# Reshaping an antibody interface against a TfoX/Sxy family protein

The starting design was an antibody Fv directed at a TfoX/Sxy family protein from Alphaproteobacteria, whose sequence here may represent a single domain. Nothing was measured: all structures were computed, and every binding outcome is a prediction drawn from them.

Target: MTRIRDLLNLGPVMENRLAEVDITTAEQLARVGVVEAYARLKFAFGAAITLNALYAMEAAIEGLDWRELPDERKRELREAASATSLAGATTARSEPKA

Starting design: VH: EVQLVESGGGLVKPGGSLKLSCTASGFTFSTSSMSWVRQTPEKRLEWVAFIFPGGDLTYYPDTVKGRFTISRDNAENTLYLQMSSLKSEDTAIYYCARDNFSEGDYWGLGTTLTVSS VL: DIQMTQSPSSLSASLGGRVTITCKASQDIKNNVAWYQHKPGKGPRLLIHYTNRLQPGIPSRFSGSGSGRDYSFSISNLEPEDVATYYCLQYNTDDSFGAGTKLELK

Predicted structure:
């Protein structure tokens, strides 16, 4: 199994956070999908988790440096994450900083 | 309107080889993780192979490791399973699946492999 | 390998009734369990993941629960369309399925 910290864009801090929400391998992260993973992280860690985490995880799964993730892809991810967060206790989310 | 269409199944003798294909439409194939899963004659489901969107990471159970190779052609929206050293235990219906719970998991209708003398 | 022991192997129940299917893992799977519905002539369909997270469009009469090694899946208010075989999947390590439960209506 590939460790989370061995993916591009992700390191020990994100690995530990994902483990707290029951995602411990790169295969699991890809299976769960980054929108659901982000929702788990946001629920557990609140403001410490920004949309940059969502983008970093998706780029990691695609094998891209996070800077190569297209802006249109980022917009799609934000929209999907917003729809998923409506199932949780908090419905609001902020836009990532540039 | 997601569609996954498997093909390439058939009858093969033990020790033989076969390549399955799966064509995808109705979603962005190049950003989706994909799997092959098989259903045995006993109606058990068994995971067979998993591949990341870029094709650079693949995973297999020990039962097929070294004999099966999953691959993808993102330009052609096609997933493959190359099988070699086939055994009677590999007889099954093989499903192509989009393996991403966030996007909505989707499975094709399957293609049948029979390994028999 | 993580073994998933699914029971029962078959069920017969009345329309409008309730059924429960269980899966026991050979080790802690940290809520990484999914439930699939499989009808003949169709591909399997994901209903629930992460123990109790319903997929979009799945009716709330489907539910899941559990923790550690012990997980349950329930259907309430059974309808004719629920006739199918149901499988649990653990995806904590190296995906493995339960043996399936065939549901029939009386």

Residues are numbered sequentially along each chain. Antibody residues are marked VH or VL, and all others belong to the target.

The Fv sat on a mostly helical surface. In CDR-H2, VH Phe50 and VH Phe52 lay against target Glu27 and Ala30, while CDR-H3 made backbone hydrogen bonds with Arg31 and Val32. VH Asp99 and VL Asp95 formed salt bridges with Arg31. The VL loops also reached Asp22, Gln28, Glu36 and Arg40. Each variant was built on the running best, initially this design, and compared with it.

## Variant 1: VH Ser35 and VL Tyr50

Changing VH serine 35 to aspartate and VL tyrosine 50 to phenylalanine was predicted to be damaging. In CDR-H1, VH Asp35 formed a salt bridge with Arg31, which serine had only grazed. In CDR-L2, VL Phe50 still rested against Asp22 and Arg40 but lacked the hydroxyl to hydrogen-bond with Asp22. Either that loss or crowding another carboxylate around Arg31 could have been responsible. Both mutations were discarded.

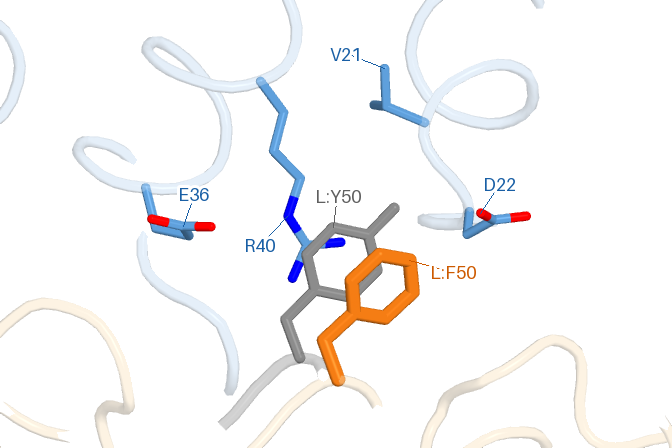
VL tyrosine 50 to phenylalanine near target Val21, Asp22, Glu36 and Arg40, with the old side chain gray, the new one orange and target residues blue. In every panel, a dashed line is a polar contact in that particular model; a bond that most other predictions lack is treated as absent in the text.

## Variant 2: VH Ser102

With VH serine 102 to proline, the Fv was predicted to bind worse. This CDR-H3 serine had hydrogen-bonded to the backbone of Val32, Gly33 and Glu36. Proline merely leaned on Val32, and VL His49 lost its contact with Glu36. Having neither a hydroxyl nor a backbone NH, proline probably could not satisfy this exposed stretch of main chain. Serine stayed.

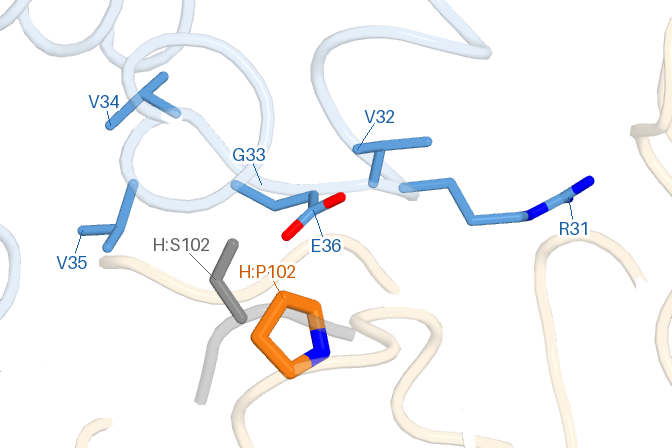
VH serine 102 to proline beside the target segment from Arg31 to Glu36.

## Variant 3: VH Phe52

Mutating VH phenylalanine 52 to tyrosine gave a poorer predicted binder. The original CDR-H2 ring covered Ala26, Glu27, Ala30 and Ile61, a largely nonpolar patch. The variant could not be placed reliably on the target, so its contacts were unknown, but a hydroxyl may have been hard to accommodate there. Phenylalanine was retained.

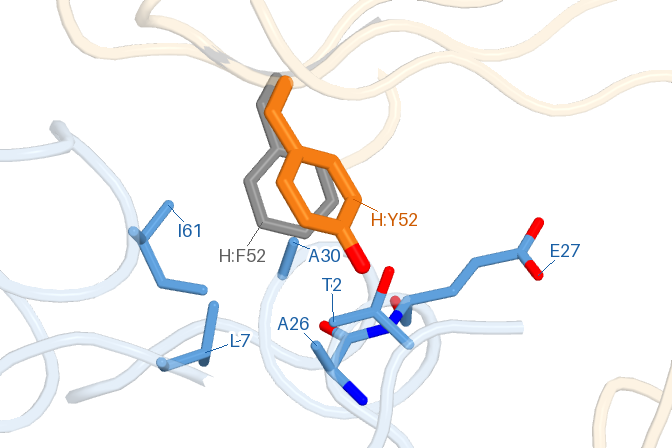
VH phenylalanine 52 to tyrosine, with target Ala26, Glu27, Ala30 and Ile61 among the residues drawn.

## Variant 4: VH Asn100

The mutation of VH asparagine 100 to valine was predicted to be neutral. Both side chains only skimmed the segment from Ala30 to Gly33, suggesting that this CDR-H3 position contributed little directly. Nearby, VH Ser102 gave up hydrogen bonds to Gly33 and Glu36 while settling against Glu36, and VH Glu103 approached the like-charged Glu58. The running best was unchanged.

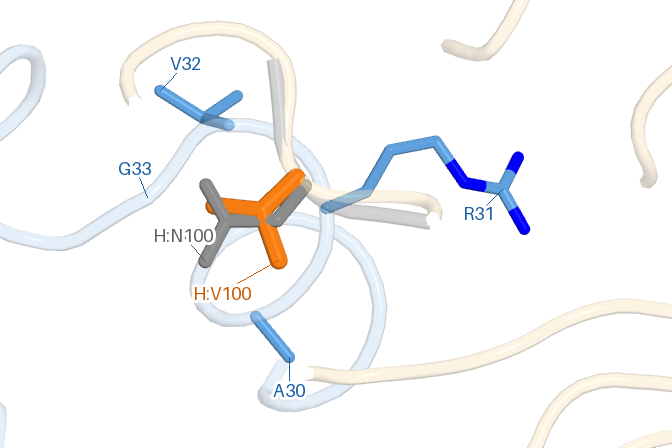
VH asparagine 100 to valine alongside target Ala30, Arg31, Val32 and Gly33.

## Variant 5: VH Leu57 and VH Tyr59

The predicted effect of VH leucine 57 to threonine together with VH tyrosine 59 to arginine was strongly negative. Within CDR-H2, the leucine had brushed Thr2 and Leu7, while the tyrosine had contacted Met1 and Glu27 and hydrogen-bonded to Thr2. No dependable binding mode emerged for the variant. Trading a flat ring for a flexible, charged chain was a plausible cause, although the mutations were not tested separately. Neither was kept.

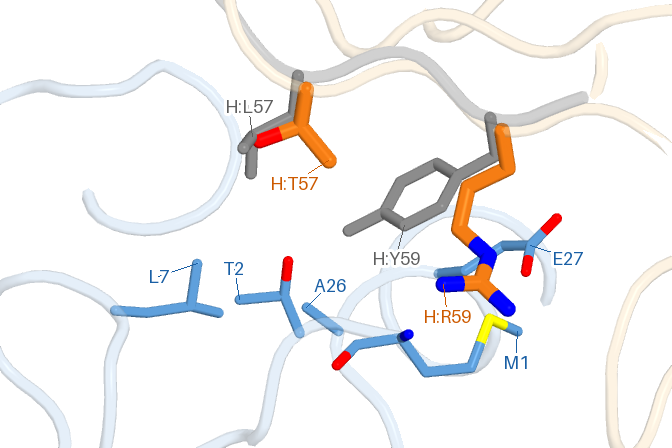
VH tyrosine 59 to arginine and VH leucine 57 to threonine, laid onto the earlier design's pose near target Met1, Thr2, Leu7 and Glu27.

## Variant 6: VH Phe101 and VL Tyr50

Combining VH phenylalanine 101 to glutamine with VL tyrosine 50 to glycine was predicted to be highly deleterious. In CDR-H3, VH Phe101 had lain against Arg31 and Val32 and made a backbone hydrogen bond with Arg31, while VL Tyr50 had covered Asp22 and Arg40. The variant's position on the target was uncertain. Removing both rings presumably stripped away too much contact surface, though the share of each was unknown. Both mutations were dropped.

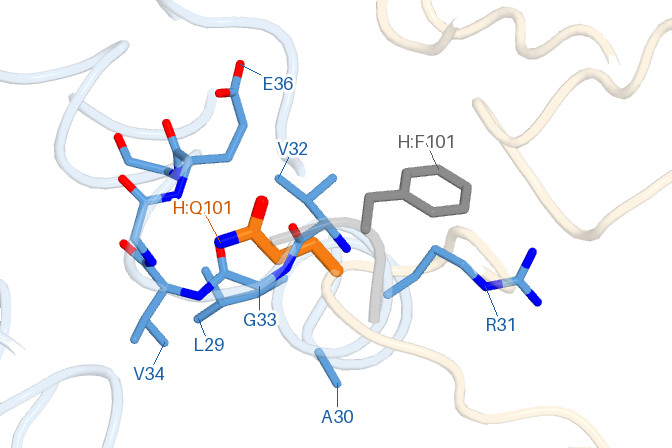
VH phenylalanine 101 to glutamine, laid onto the earlier design's pose beside target residues Leu29 to Ala37.

## Variant 7: VH Asp99

Changing VH aspartate 99 to leucine was predicted to be tolerated, with no clear gain. Leucine preserved this CDR-H3 position's contact with Arg31 but gave up the salt bridge. VH Glu103 formed a new bridge to Arg73 while nearing Glu58, and VH Ser102 shifted from Gly33 toward Glu36. The original bridge thus seemed dispensable, or was compensated for. Aspartate remained in the running best.

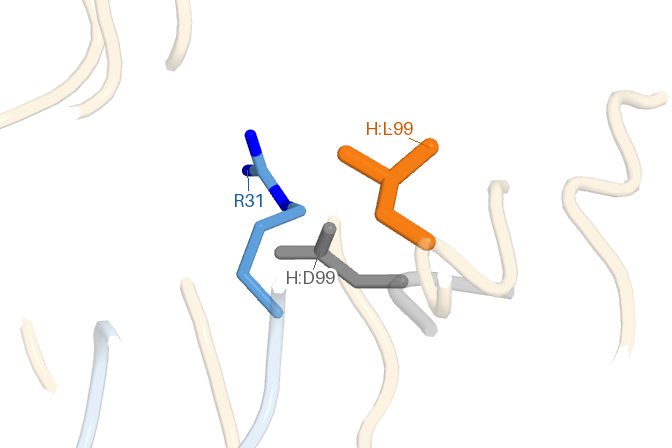
VH aspartate 99 to leucine next to target Arg31.

## Variant 8: VL Asn31

With VL asparagine 31 to lysine, the Fv was predicted to bind better. Old and new CDR-L1 side chains alike made only marginal contact with Asp22, so the contacts did not explain the gain. Longer-range attraction between lysine and the acidic Asp22 was one possibility. This variant became the running best.

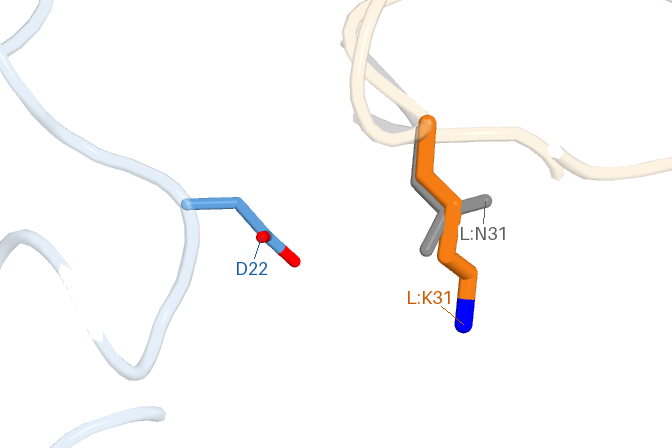
VL asparagine 31 to lysine near target Asp22.

## Variant 9: VL Asn92

Mutating VL asparagine 92 to phenylalanine produced a far poorer predicted binder. The backbone of this CDR-L3 residue had hydrogen-bonded to Gln28, and the variant yielded no trustworthy complex. Phenylalanine has the same backbone groups, so its bulk may instead have displaced the loop. The mutation was set aside.

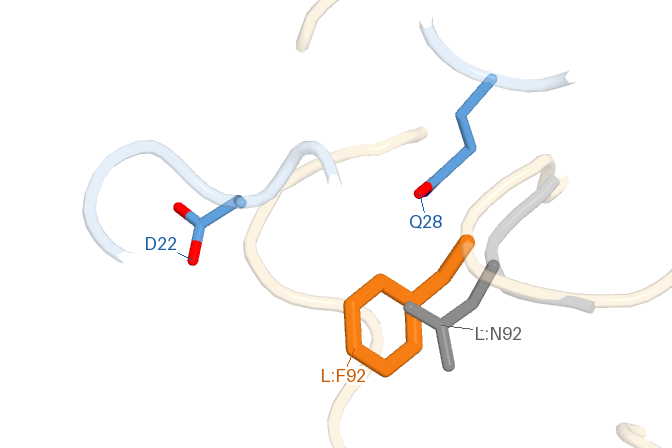
VL asparagine 92 to phenylalanine, with target Asp22 and Gln28.

## Variant 10: VL Tyr50

The change of VL tyrosine 50 to tryptophan was predicted to be highly advantageous. Tryptophan kept the contacts with Asp22 and Arg40, still hydrogen-bonded to Asp22, and extended to Val21. In addition, framework residue VL His49 gained a hydrogen bond to Arg40, and VL Arg53 drew against Glu36. The indole apparently offered a broader surface while retaining a hydrogen-bond donor, which the phenylalanine and glycine side chains had lacked. The variant became the running best.

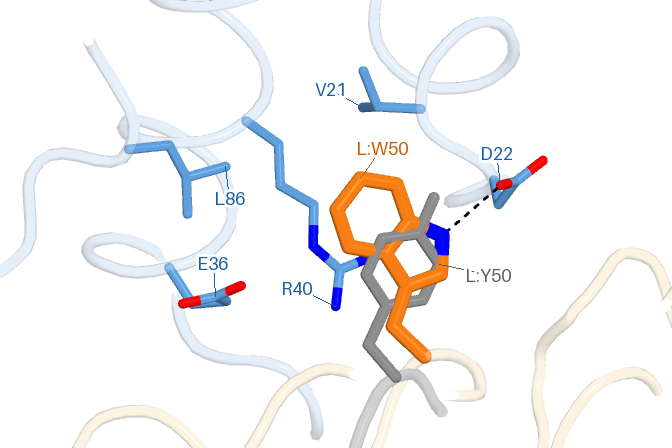
VL tyrosine 50 to tryptophan among target Val21, Asp22, Glu36, Arg40 and Leu86.

## Variant 11: VL Asp95

For VL aspartate 95 to tyrosine, the predicted effect was strongly negative. This CDR-L3 aspartate had formed a salt bridge with Arg31, despite lying near the like-charged Glu27. The variant could not be positioned with confidence. Losing the bridge, adding a bulky ring, or both probably outweighed any relief of repulsion. Aspartate was kept.

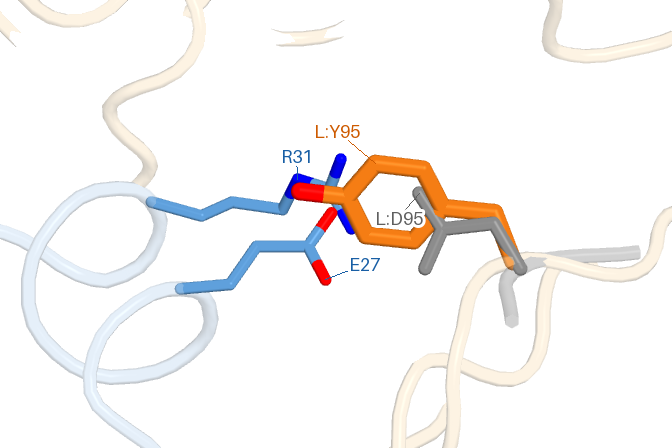
VL aspartate 95 to tyrosine, laid onto the earlier design's pose near target Glu27 and Arg31.

## Variant 12: VH Phe50 and VL Asp95

With VH phenylalanine 50 to glycine and VL aspartate 95 to serine, the Fv was predicted to bind far worse. The ring had spanned Glu27, Ala30 and Arg31, and the aspartate had paired with Arg31. Again the binding mode was unresolved. Serine is small, so the result fitted a need for the charge at VL position 95, but the missing VH ring could equally have explained it. Neither mutation was carried forward.

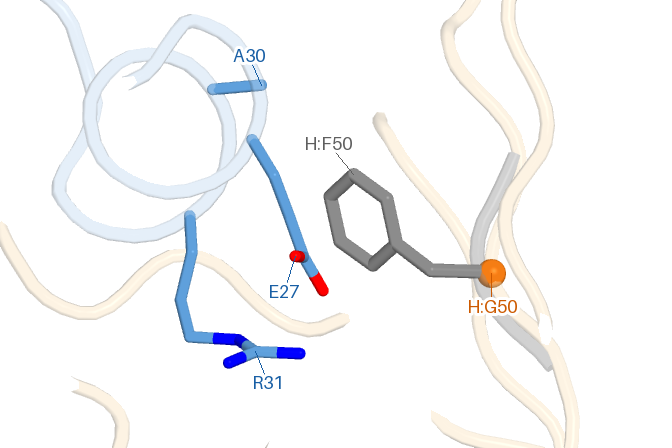
VH phenylalanine 50 to glycine, laid onto the earlier design's pose beside target Glu27, Ala30 and Arg31.

## Variant 13: VH Phe101

The mutation of VH phenylalanine 101 to tryptophan was predicted to be neutral. Tryptophan reproduced the backbone hydrogen bond with Arg31 and the contacts with Arg31 and Val32, while elsewhere VH Tyr59 lost its hydrogen bond to Thr2. The site evidently had room for a larger ring but offered it no new partner. The running best stood.

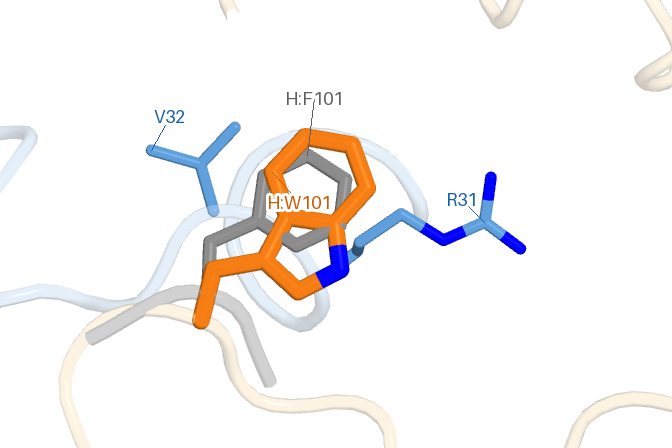
VH phenylalanine 101 to tryptophan against target Arg31 and Val32.

## Variant 14: VH Tyr59 and VH Phe101

Pairing VH tyrosine 59 to phenylalanine with VH phenylalanine 101 to tryptophan was predicted to be beneficial. VH Phe59 replaced the hydrogen bond to Thr2 with nonpolar contact and stayed against Glu27, while VH Trp101 behaved as before. Since tryptophan alone had been neutral, the gain probably came from VH Phe59, by itself or in combination with it. The ring, rather than the hydroxyl, seemed to matter at this position. Both mutations entered the running best.

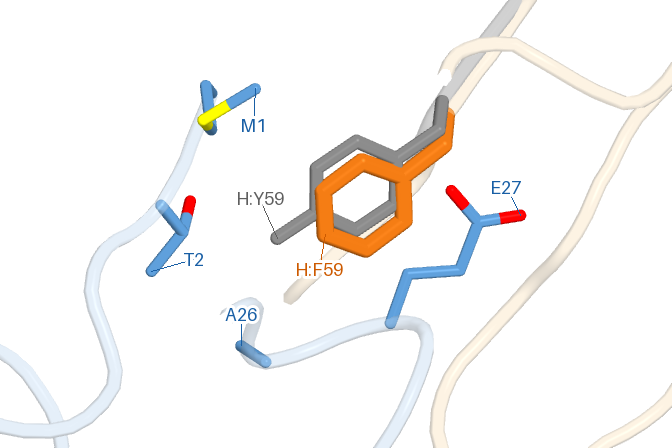
VH tyrosine 59 to phenylalanine near target Met1, Thr2, Ala26 and Glu27.

## Variant 15: VH Phe52

Changing VH phenylalanine 52 to isoleucine was predicted to be tolerated, without improvement. Isoleucine lost the contacts with Ala26 and Glu27 and only just reached Ala30 and Ile61, but VH Ser33 came to rest against Ala30, perhaps compensating. Taken with variant 3, this suggested that the patch accepted a smaller nonpolar group more readily than an added hydroxyl. The running best kept phenylalanine.

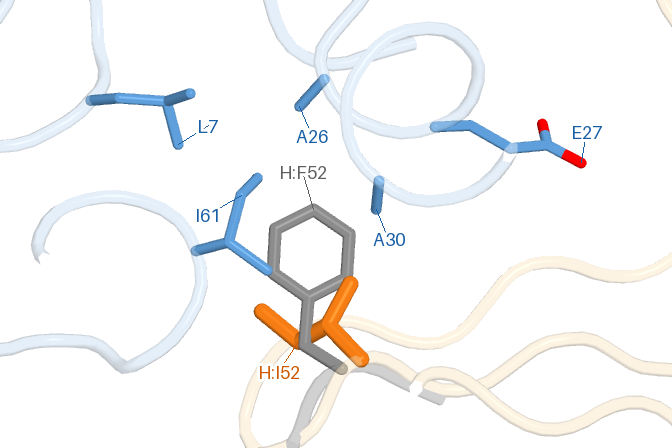
VH phenylalanine 52 to isoleucine among target Leu7, Ala26, Glu27, Ala30 and Ile61.

## The final design

The best design overall was variant 14, carrying VL Lys31, VL Trp50, VH Phe59 and VH Trp101. It was predicted to bind far better than the starting design, and its interface was modelled with confidence.

Final design: VH: EVQLVESGGGLVKPGGSLKLSCTASGFTFSTSSMSWVRQTPEKRLEWVAFIFPGGDLTFYPDTVKGRFTISRDNAENTLYLQMSSLKSEDTAIYYCARDNWSEGDYWGLGTTLTVSS VL: DIQMTQSPSSLSASLGGRVTITCKASQDIKKNVAWYQHKPGKGPRLLIHWTNRLQPGIPSRFSGSGSGRDYSFSISNLEPEDVATYYCLQYNTDDSFGAGTKLELK

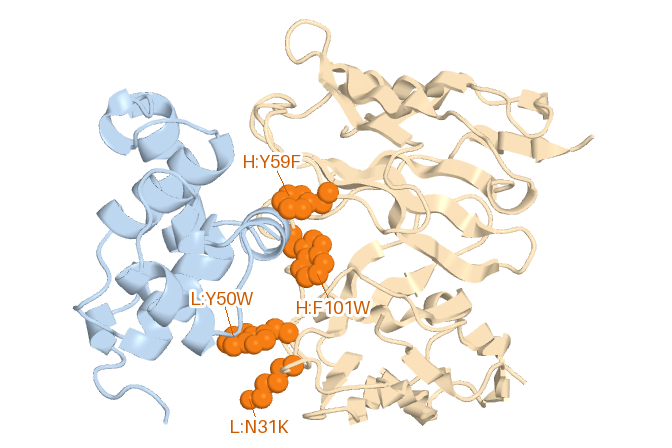
The whole final complex, with the target pale blue, the binder pale orange and side chains that differ from the start as orange spheres.

## What the target wants from a binder

The predictions favored an interface centered on Arg31, with VL Asp95 supplying a salt bridge and aromatic residues at VH 50 and 101 lying alongside. VH 99 accepted either aspartate or leucine. The neighboring main chain, from Val32 to Glu36, suited a small hydrogen-bonding residue such as serine at VH 102.

On one flank, the predictions favored tryptophan at VL 50, covering Val21 and Arg40 while hydrogen-bonding to Asp22, with lysine nearby at VL 31. On the other, they favored nonpolar side chains: phenylalanine or isoleucine at VH 52 over Ala30 and Ile61, and phenylalanine at VH 59 against Thr2 and Glu27, the latter tested only with VH Trp101.

The predictions disfavored proline at VH 102, tyrosine at VH 52, and bulky rings at VL 92 and 95. Less certainly, since the evidence came from paired mutations, they also argued against replacing the interface's aromatic residues with glycine or flexible polar side chains.